# Tuning a minibinder against a FrmR family regulator

The surface this binder covers is made of helices, a connecting loop and the tail end of a bacterial DNA-binding transcriptional regulator of the FrmR family. It mixes hydrophobic side chains with charged ones, and a 91-residue minibinder lays two helices across it.

Target sequence: MSDPATDNQPATPPDQEAHRHTSHPEVVKRLRRAEGHLRKIASMIEDGRPCVDVAQQLAAVEAAVHNAKQVFIRDHIDHCLDGHLTGGPQGRAVLAEFKDITRYL

Starting binder: SINLTEEERRRGIARFYRLYRIFIRLLGRAEGNPRKAREITRIHKQYWDRIFDAVERGDFRRAYRLMRELIRKARRVLRAPDTEEERRARQ

Computed backbone of the complex, before any changes:
Amino acid sequence: MSDPATDNQPATPPDQEAHRHTSHPEVVKRLRRAEGHLRKIASMIEDGRPCVDVAQQLAAVEAAVHNAKQVFIRDHIDHCLDGHLTGGPQGRAVLAEFKDITRYL
Amino acid sequence: SINLTEEERRRGIARFYRLYRIFIRLLGRAEGNPRKAREITRIHKQYWDRIFDAVERGDFRRAYRLMRELIRKARRVLRAPDTEEERRARQ
Repeated sequence: MSDPATDNQPATPPDQEAHRHTSHPEVVKRLRRAEGHLRKIASMIEDGRPCVDVAQQLAAVEAAVHNAKQVFIRDHIDHCLDGHLTGGPQGRAVLAEFKDITRYL
Repeated sequence: SINLTEEERRRGIARFYRLYRIFIRLLGRAEGNPRKAREITRIHKQYWDRIFDAVERGDFRRAYRLMRELIRKARRVLRAPDTEEERRARQ
């Protein structure tokens, strides 16, 4: 069952939940590819495939997810910098948000 | 570490952001090499607390020095030779 109680607040809330950038469709495609890959790896384990083959596939998926995260976060940081370097109004709130974002690099 | 007007603080933060953009672009250049990307990220983690402590205190001389050190180390990682395994992976 989906969770409707925490879903889809009005547009007046902060933009933290919905970071829409031009790279987002590419990141989603990468994550969906990794999702399918993880499903296949689970099947390989259930089928008793050799441990080294499973390990190679796990390493590949781990790298793919890591790359997707990096693209997403770097793009978000660049967007944040473009919006704030042009003389936005409040430096301390922007700095705190920027600090939080860079933590996940 | 001096008393700053709001305008001086804003300019100090703006310059800090420009240095951070340089670092982000260096990290992006490592995308095709997971070992280098992880090493640059590890170095960033070593500097993260000190950089933001300096910026939050308005100590921009120290913040810029730490940022330039981070950038220099990231460039060094990018310039390092690839391993044989990494060269094959690019083909």

All structures and binding outcomes here come from computational prediction, not measurement. Each round mutates the working design, the best so far, and is compared with it. Mutations are always in the binder.

Round 1. Do Y17->N and E31->D in helix 1, with T41->H in helix 2, disrupt association with the target? Prediction: Yes, association is disrupted. Y17 lies against the target's L81, L95 and F98, while the small, polar asparagine reaches only L81 and L85. D31 keeps the salt bridge to target R74 but drops the one to R30. These losses may outweigh H41's new hydrogen bond to the target's L105 backbone.

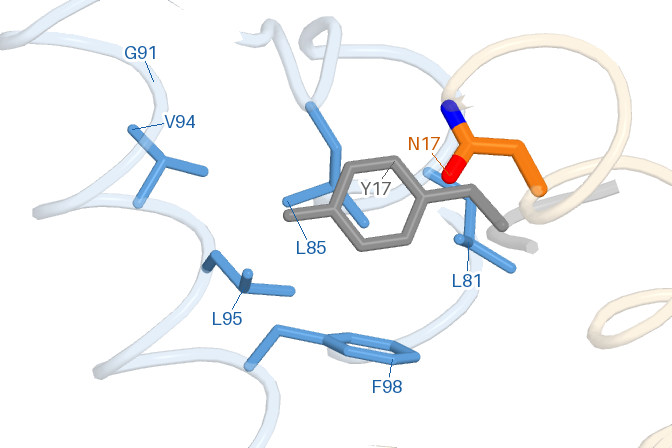
Y17->N near target L81, L95 and F98, with the old side chain gray, the new one orange and target residues blue. Here and below, any dashes link polar atoms that lie close in one sampled model; a bond that most other predictions lack is treated as absent in the text.

Round 2. Are E6->Q and F16->M in helix 1, with E56->N in helix 2, expected to increase affinity? Prediction: No; a large decrease is expected. Position 6 has no lasting contact either way. Methionine loses F16's contact with target F98, and neutral asparagine loses E56's salt bridge to target K99. Either could explain the drop.

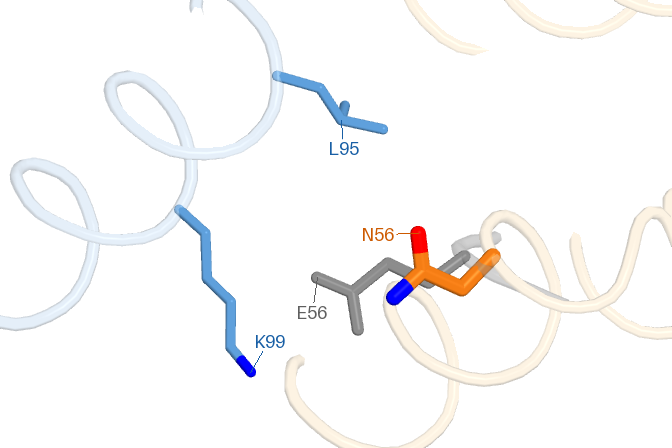
E56->N near target L95 and K99.

Round 3. Is the variant with Y17->F and T41->R predicted to bind more strongly? Prediction: No, it appears comparable. Phenylalanine keeps the ring against target L81, L95 and F98 and adds H84 and V94, suggesting that the hydroxyl is dispensable. R41 gains a hydrogen bond to target H66, but the starting binder remains the working design.

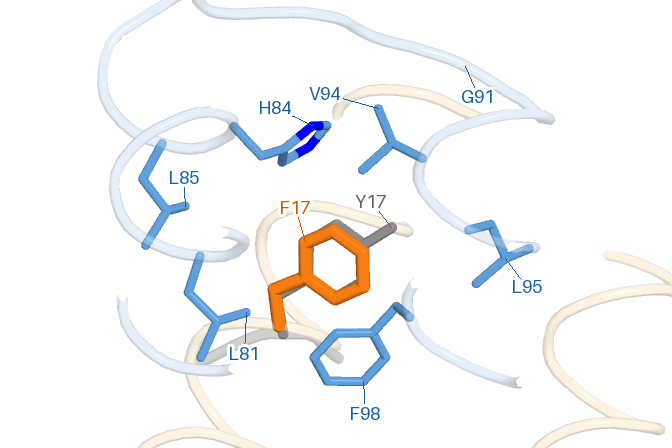
Y17->F among target L81, H84, V94, L95 and F98.

Round 4. Do F16->N and R18->Y in helix 1, with H44->T in helix 2, disrupt association? Prediction: Yes, severely, and the binder cannot be placed reliably. R18 only grazes the target, whereas F16 meets target F98 and H44 meets T102 and L105. Shrinking those two rings is a plausible cause, though no new contacts can be read.

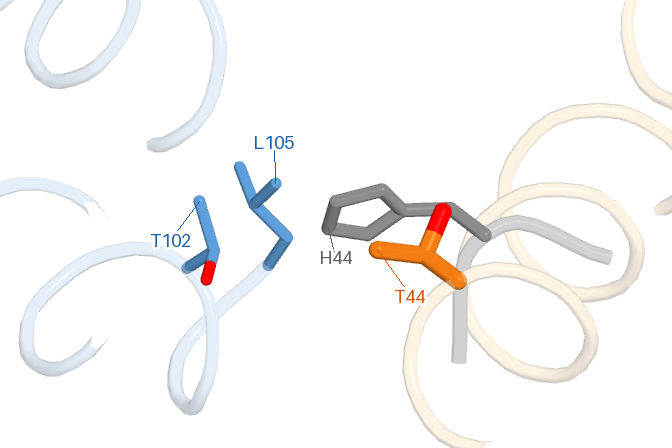
H44->T near target T102 and L105.

Round 5. Are R10->L and I24->A, both in helix 1, expected to increase affinity? Prediction: Yes, an increase is expected. R10 makes no stable contact, while leucine settles against T86 and G87 in the target's loop. Alanine keeps I24's contact with target R74 but gives up I77 and L105, and the binder's L27 now reaches L105. The gain could come from the loop contact, a closer fit, or both. The pair joins the working design.

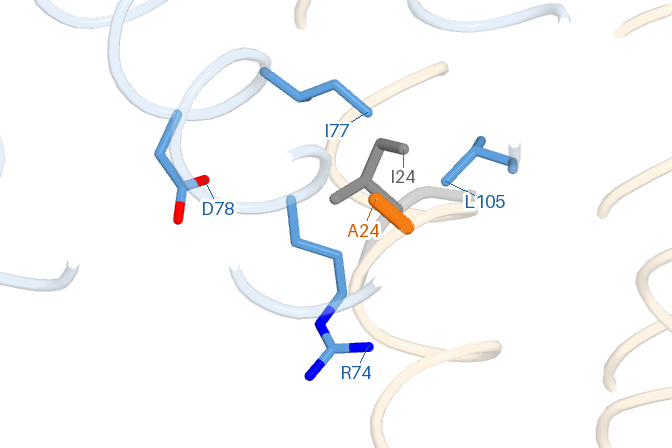
I24->A near target R74, I77, D78 and L105.

Round 6. Is the R21->K variant, changed in helix 1, predicted to bind more strongly? Prediction: Yes, it appears to bind more strongly. Arginine forms a salt bridge with target D78 and touches L81. Lysine rests against D78 and hydrogen-bonds to its backbone. The slimmer side chain may fit better, though the contacts alone do not explain the gain. K21 is carried forward.

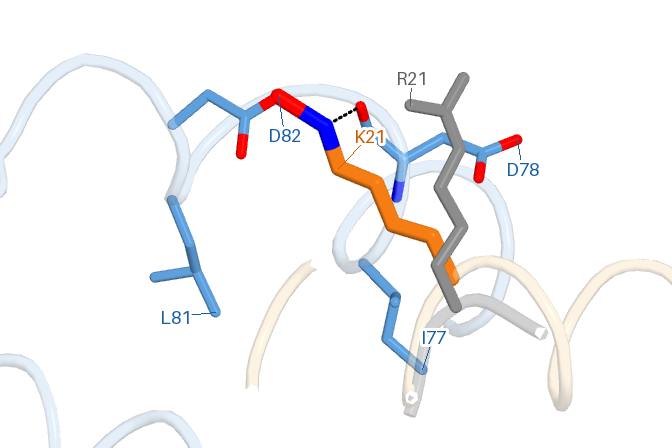
R21->K near target I77, D78, L81 and D82.

Round 7. Do A14->I in helix 1, with A37->N and W48->Y in helix 2, disrupt association? Prediction: No, association is promoted. Both alanines contribute little contact. Isoleucine now reaches the target's hydrophobic L81, and asparagine hydrogen-bonds to its polar H66 and Q70. Tyrosine covers target K99, T102 and R103 as tryptophan does, with its hydrogen bond moving from T102 to the K99 backbone. The credit cannot be divided, and all three are kept.

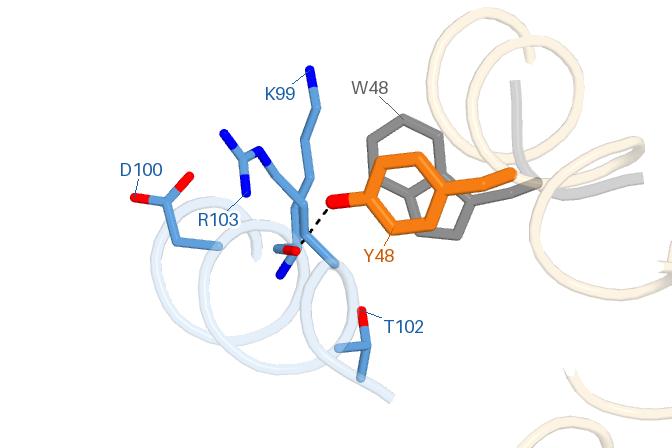
W48->Y beside target K99, T102 and R103.

Round 8. Are H44->L and F52->E, both in helix 2, expected to increase affinity? Prediction: No; a large decrease is expected, with no dependable placement of the binder. In the working design, H44 touches target L105, and F52 rests on L95, F98 and K99. A charge would suit that largely greasy patch poorly, but the histidine's loss may matter too.

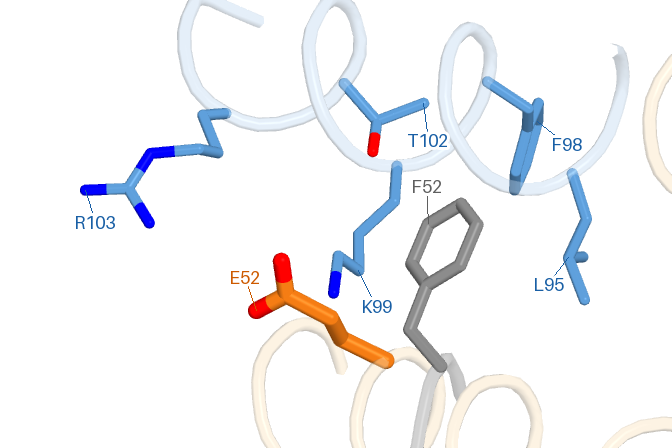
F52->E near target L95, F98 and K99.

Round 9. Is the A24->D variant predicted to bind more strongly? Prediction: No, it appears to bind far more weakly. Alanine sits against target R74 and I77. Aspartate gains a salt bridge to R74, but loses I77 and comes close to the negative D78. Repulsion and the cost of burying a charge probably outweigh the new pairing.

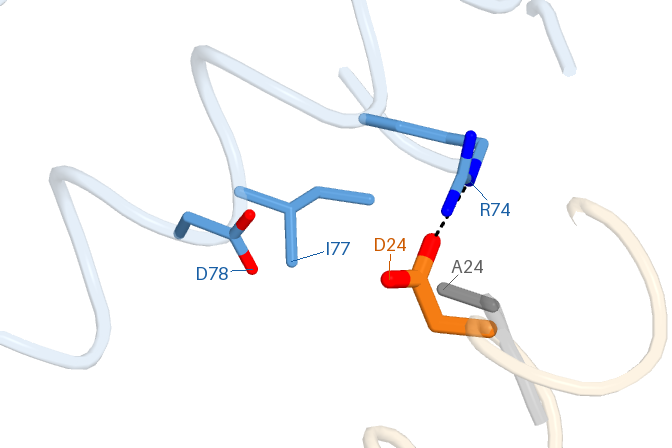
A24->D beside target R74, I77 and D78.

Round 10. Does F52->Y disrupt association? Prediction: No, association is essentially unaffected. The ring stays against target F98 and K99, trading contact with L95 for a hydrogen bond to T102. The exchange seems about even, and the working design keeps F52.

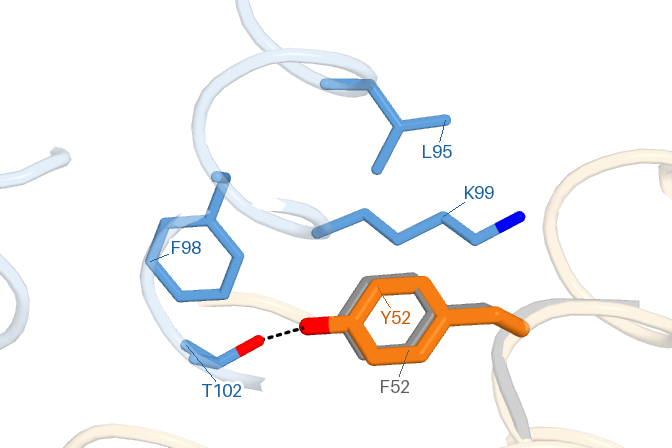
F52->Y near target L95, F98, K99 and T102.

Round 11. Are E6->I, Y17->M and E31->K, all in helix 1, expected to increase affinity? Prediction: No; a large decrease is expected. I6 loses the glutamate's contact with target G87 and G88. M17 still finds hydrophobic partners, including target L81 and F98. Reversing the charge at 31 removes the salt bridges to target R30 and R74, a likely contributor that is not tested alone.

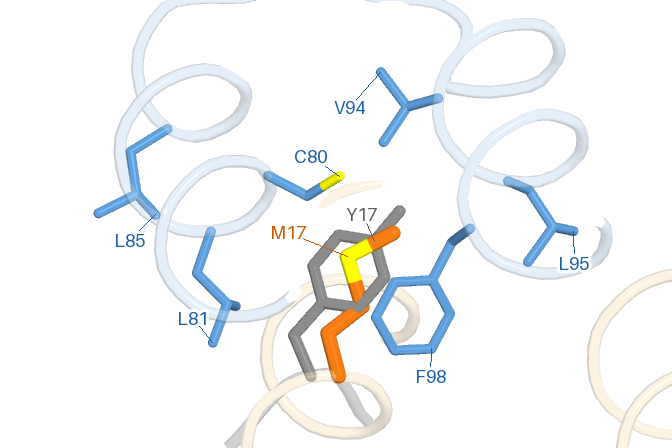
Y17->M among target L81, V94, L95 and F98.

Round 12. Is the variant with L10->G, Y17->E and N37->R predicted to bind more strongly? Prediction: No, it appears to bind far more weakly. Glycine gives up leucine's hold on target L85 and T86 and may loosen helix 1. E17 loses target C80 and L85 and puts a charge against L81 and F98. R37 keeps the hydrogen bond to target H66 but not to Q70. All three could contribute.

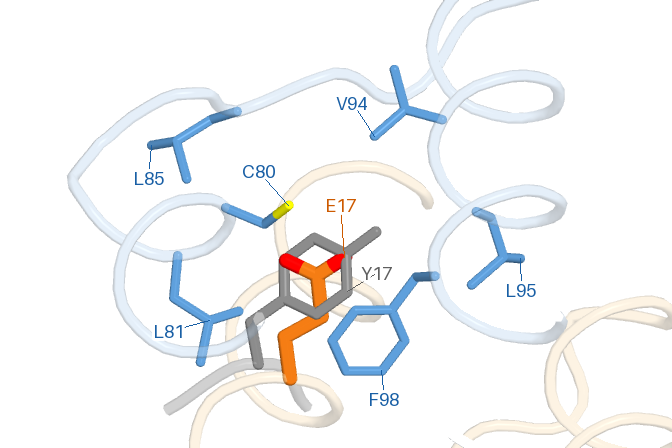
Y17->E near target C80, L81, L85 and F98.

Round 13. Does E56->D disrupt association? Prediction: No, association is about the same. The shorter acid still forms the salt bridge with target K99, so charge seems to matter more here than length. The working design keeps E56.

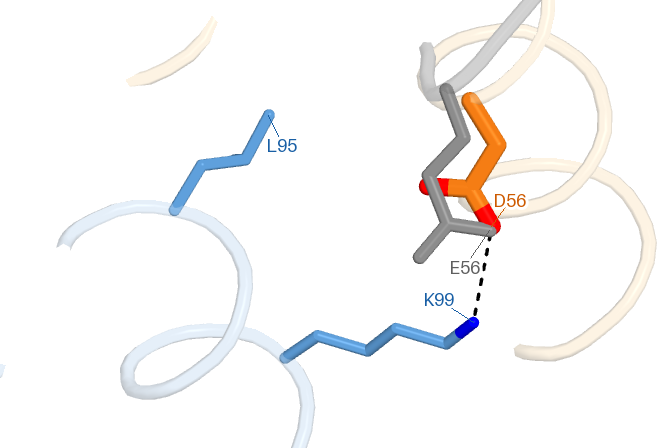
E56->D near target L95 and K99.

Round 14. Are F16->L and Y48->K expected to increase affinity? Prediction: No; a large decrease is expected. Leucine, although hydrophobic, fails to hold target F98 as F16 does. Lysine hydrogen-bonds to the target's R103 backbone but loses the ring's broad contact with K99, T102 and R103. Removing either aromatic side chain could be responsible.

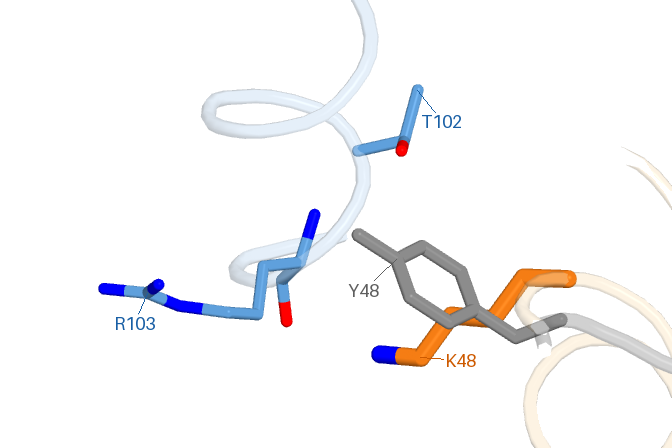
Y48->K near target T102 and R103, with the old binder laid onto the new pose.

Round 15. Is the variant with F52->E alone predicted to bind more strongly? Prediction: No, it appears to bind far more weakly. Glutamate still touches target K99 but leaves L95 and F98. This mutation is therefore costly even without its partner from round 8. Since tyrosine is tolerated, the patch appears to want a ring against F98.

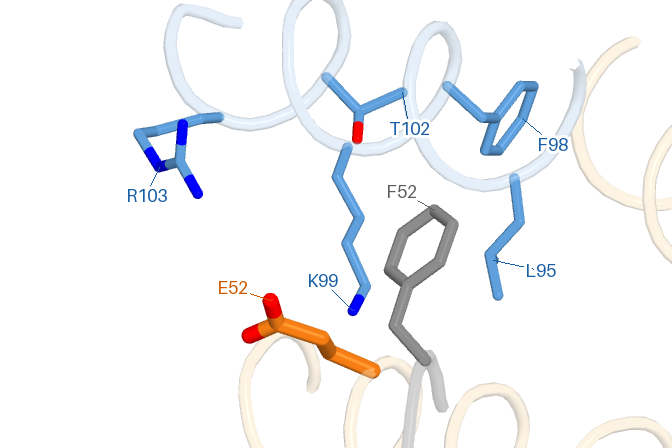
F52->E on its own, near target L95, F98 and K99.

Round 16. Does F16->R disrupt association? Prediction: Yes, association is strongly disrupted. Arginine finds no lasting partner, and the ring-to-ring contact with target F98 disappears. This single mutation suggests that losing F16 also contributes to the setbacks in rounds 2, 4 and 14.

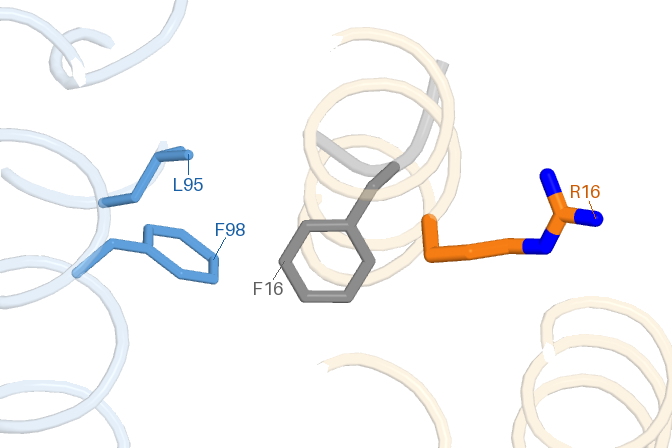
F16->R near target L95 and F98.

Round 17. Are L27->Q in helix 1 and H44->S in helix 2 expected to increase affinity? Prediction: No; a large decrease is expected, and the binder's position becomes uncertain. L27 and H44 both touch the target's terminal L105, with L27 also meeting Q70. A polar glutamine and a small serine probably leave that leucine poorly covered.

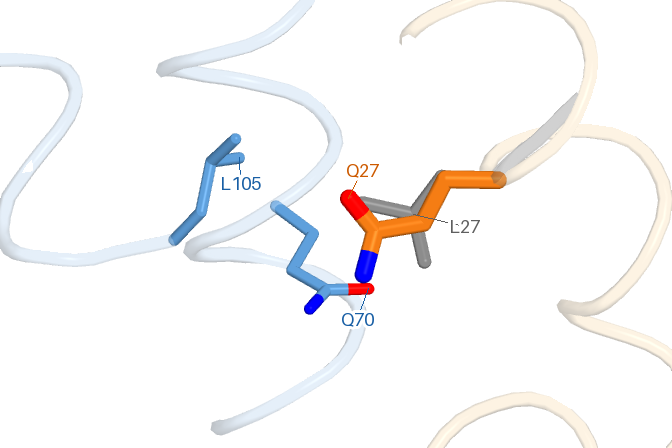
L27->Q near target Q70 and L105, with the variant laid onto the earlier design's pose.

Round 18. Is the variant with R18->L and Y48->Q predicted to bind more strongly? Prediction: No, it appears to bind more weakly. Leucine makes fuller contact with target L81 than arginine does. Glutamine hydrogen-bonds to target T102 and touches R103, but loses tyrosine's grip on K99. As in round 14, a hydrogen bond seems a poor substitute for the ring, though neither round isolates it.

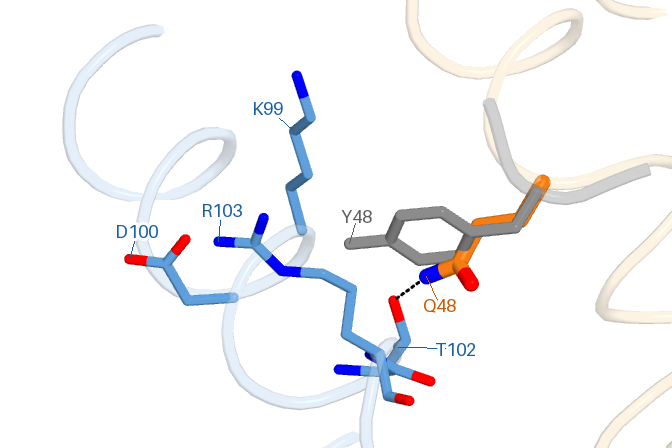
Y48->Q near target K99, T102 and R103.

The best design overall is the working design from round 7, carrying R10->L, A14->I, R21->K, I24->A, A37->N and W48->Y. It is predicted to bind far better than the starting binder, with a confidently modelled interface.

Final binder: SINLTEEERLRGIIRFYRLYKIFARLLGRAEGNPRKNREITRIHKQYYDRIFDAVERGDFRRAYRLMRELIRKARRVLRAPDTEEERRARQ

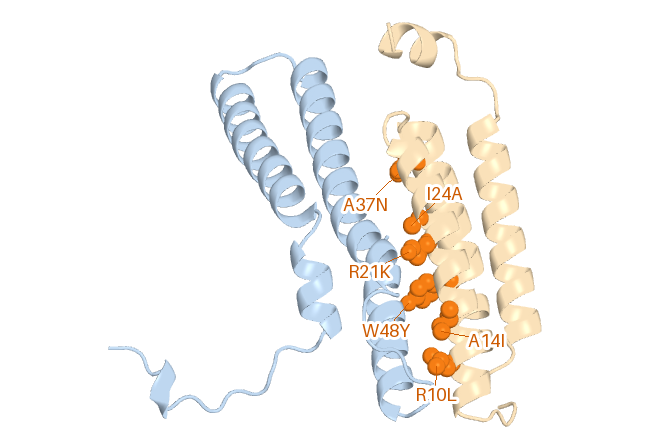
The final complex, with the target pale blue, the binder pale orange and side chains that differ from the start as orange spheres.

So what does this target want? Above all, the predictions favor aromatic rings around its F98. Binder F16 and F52 have the firmest support, and tyrosine also serves at 52. Rings look preferable at 17, beside target L81, and at 48, across target K99 to R103, although those positions only change alongside others.

Elsewhere, the predictions favor hydrophobic side chains at binder positions 10 and 14 against the target's loop, lysine over arginine at 21, and a small, uncharged residue at 24. L27 and H44 look worth keeping around target L105: every variant that replaces H44 loses a reliable placement, though always with other mutations present. At the polar edges, the favored design has an acid at 31 for target R30 and R74, an acid at 56 for K99, and asparagine at 37 for H66 and Q70.

The clearest things to avoid are charges in place of the rings at 16 and 52, and an acid at 24 beside target D78, where even a new salt bridge comes with much weaker predicted binding.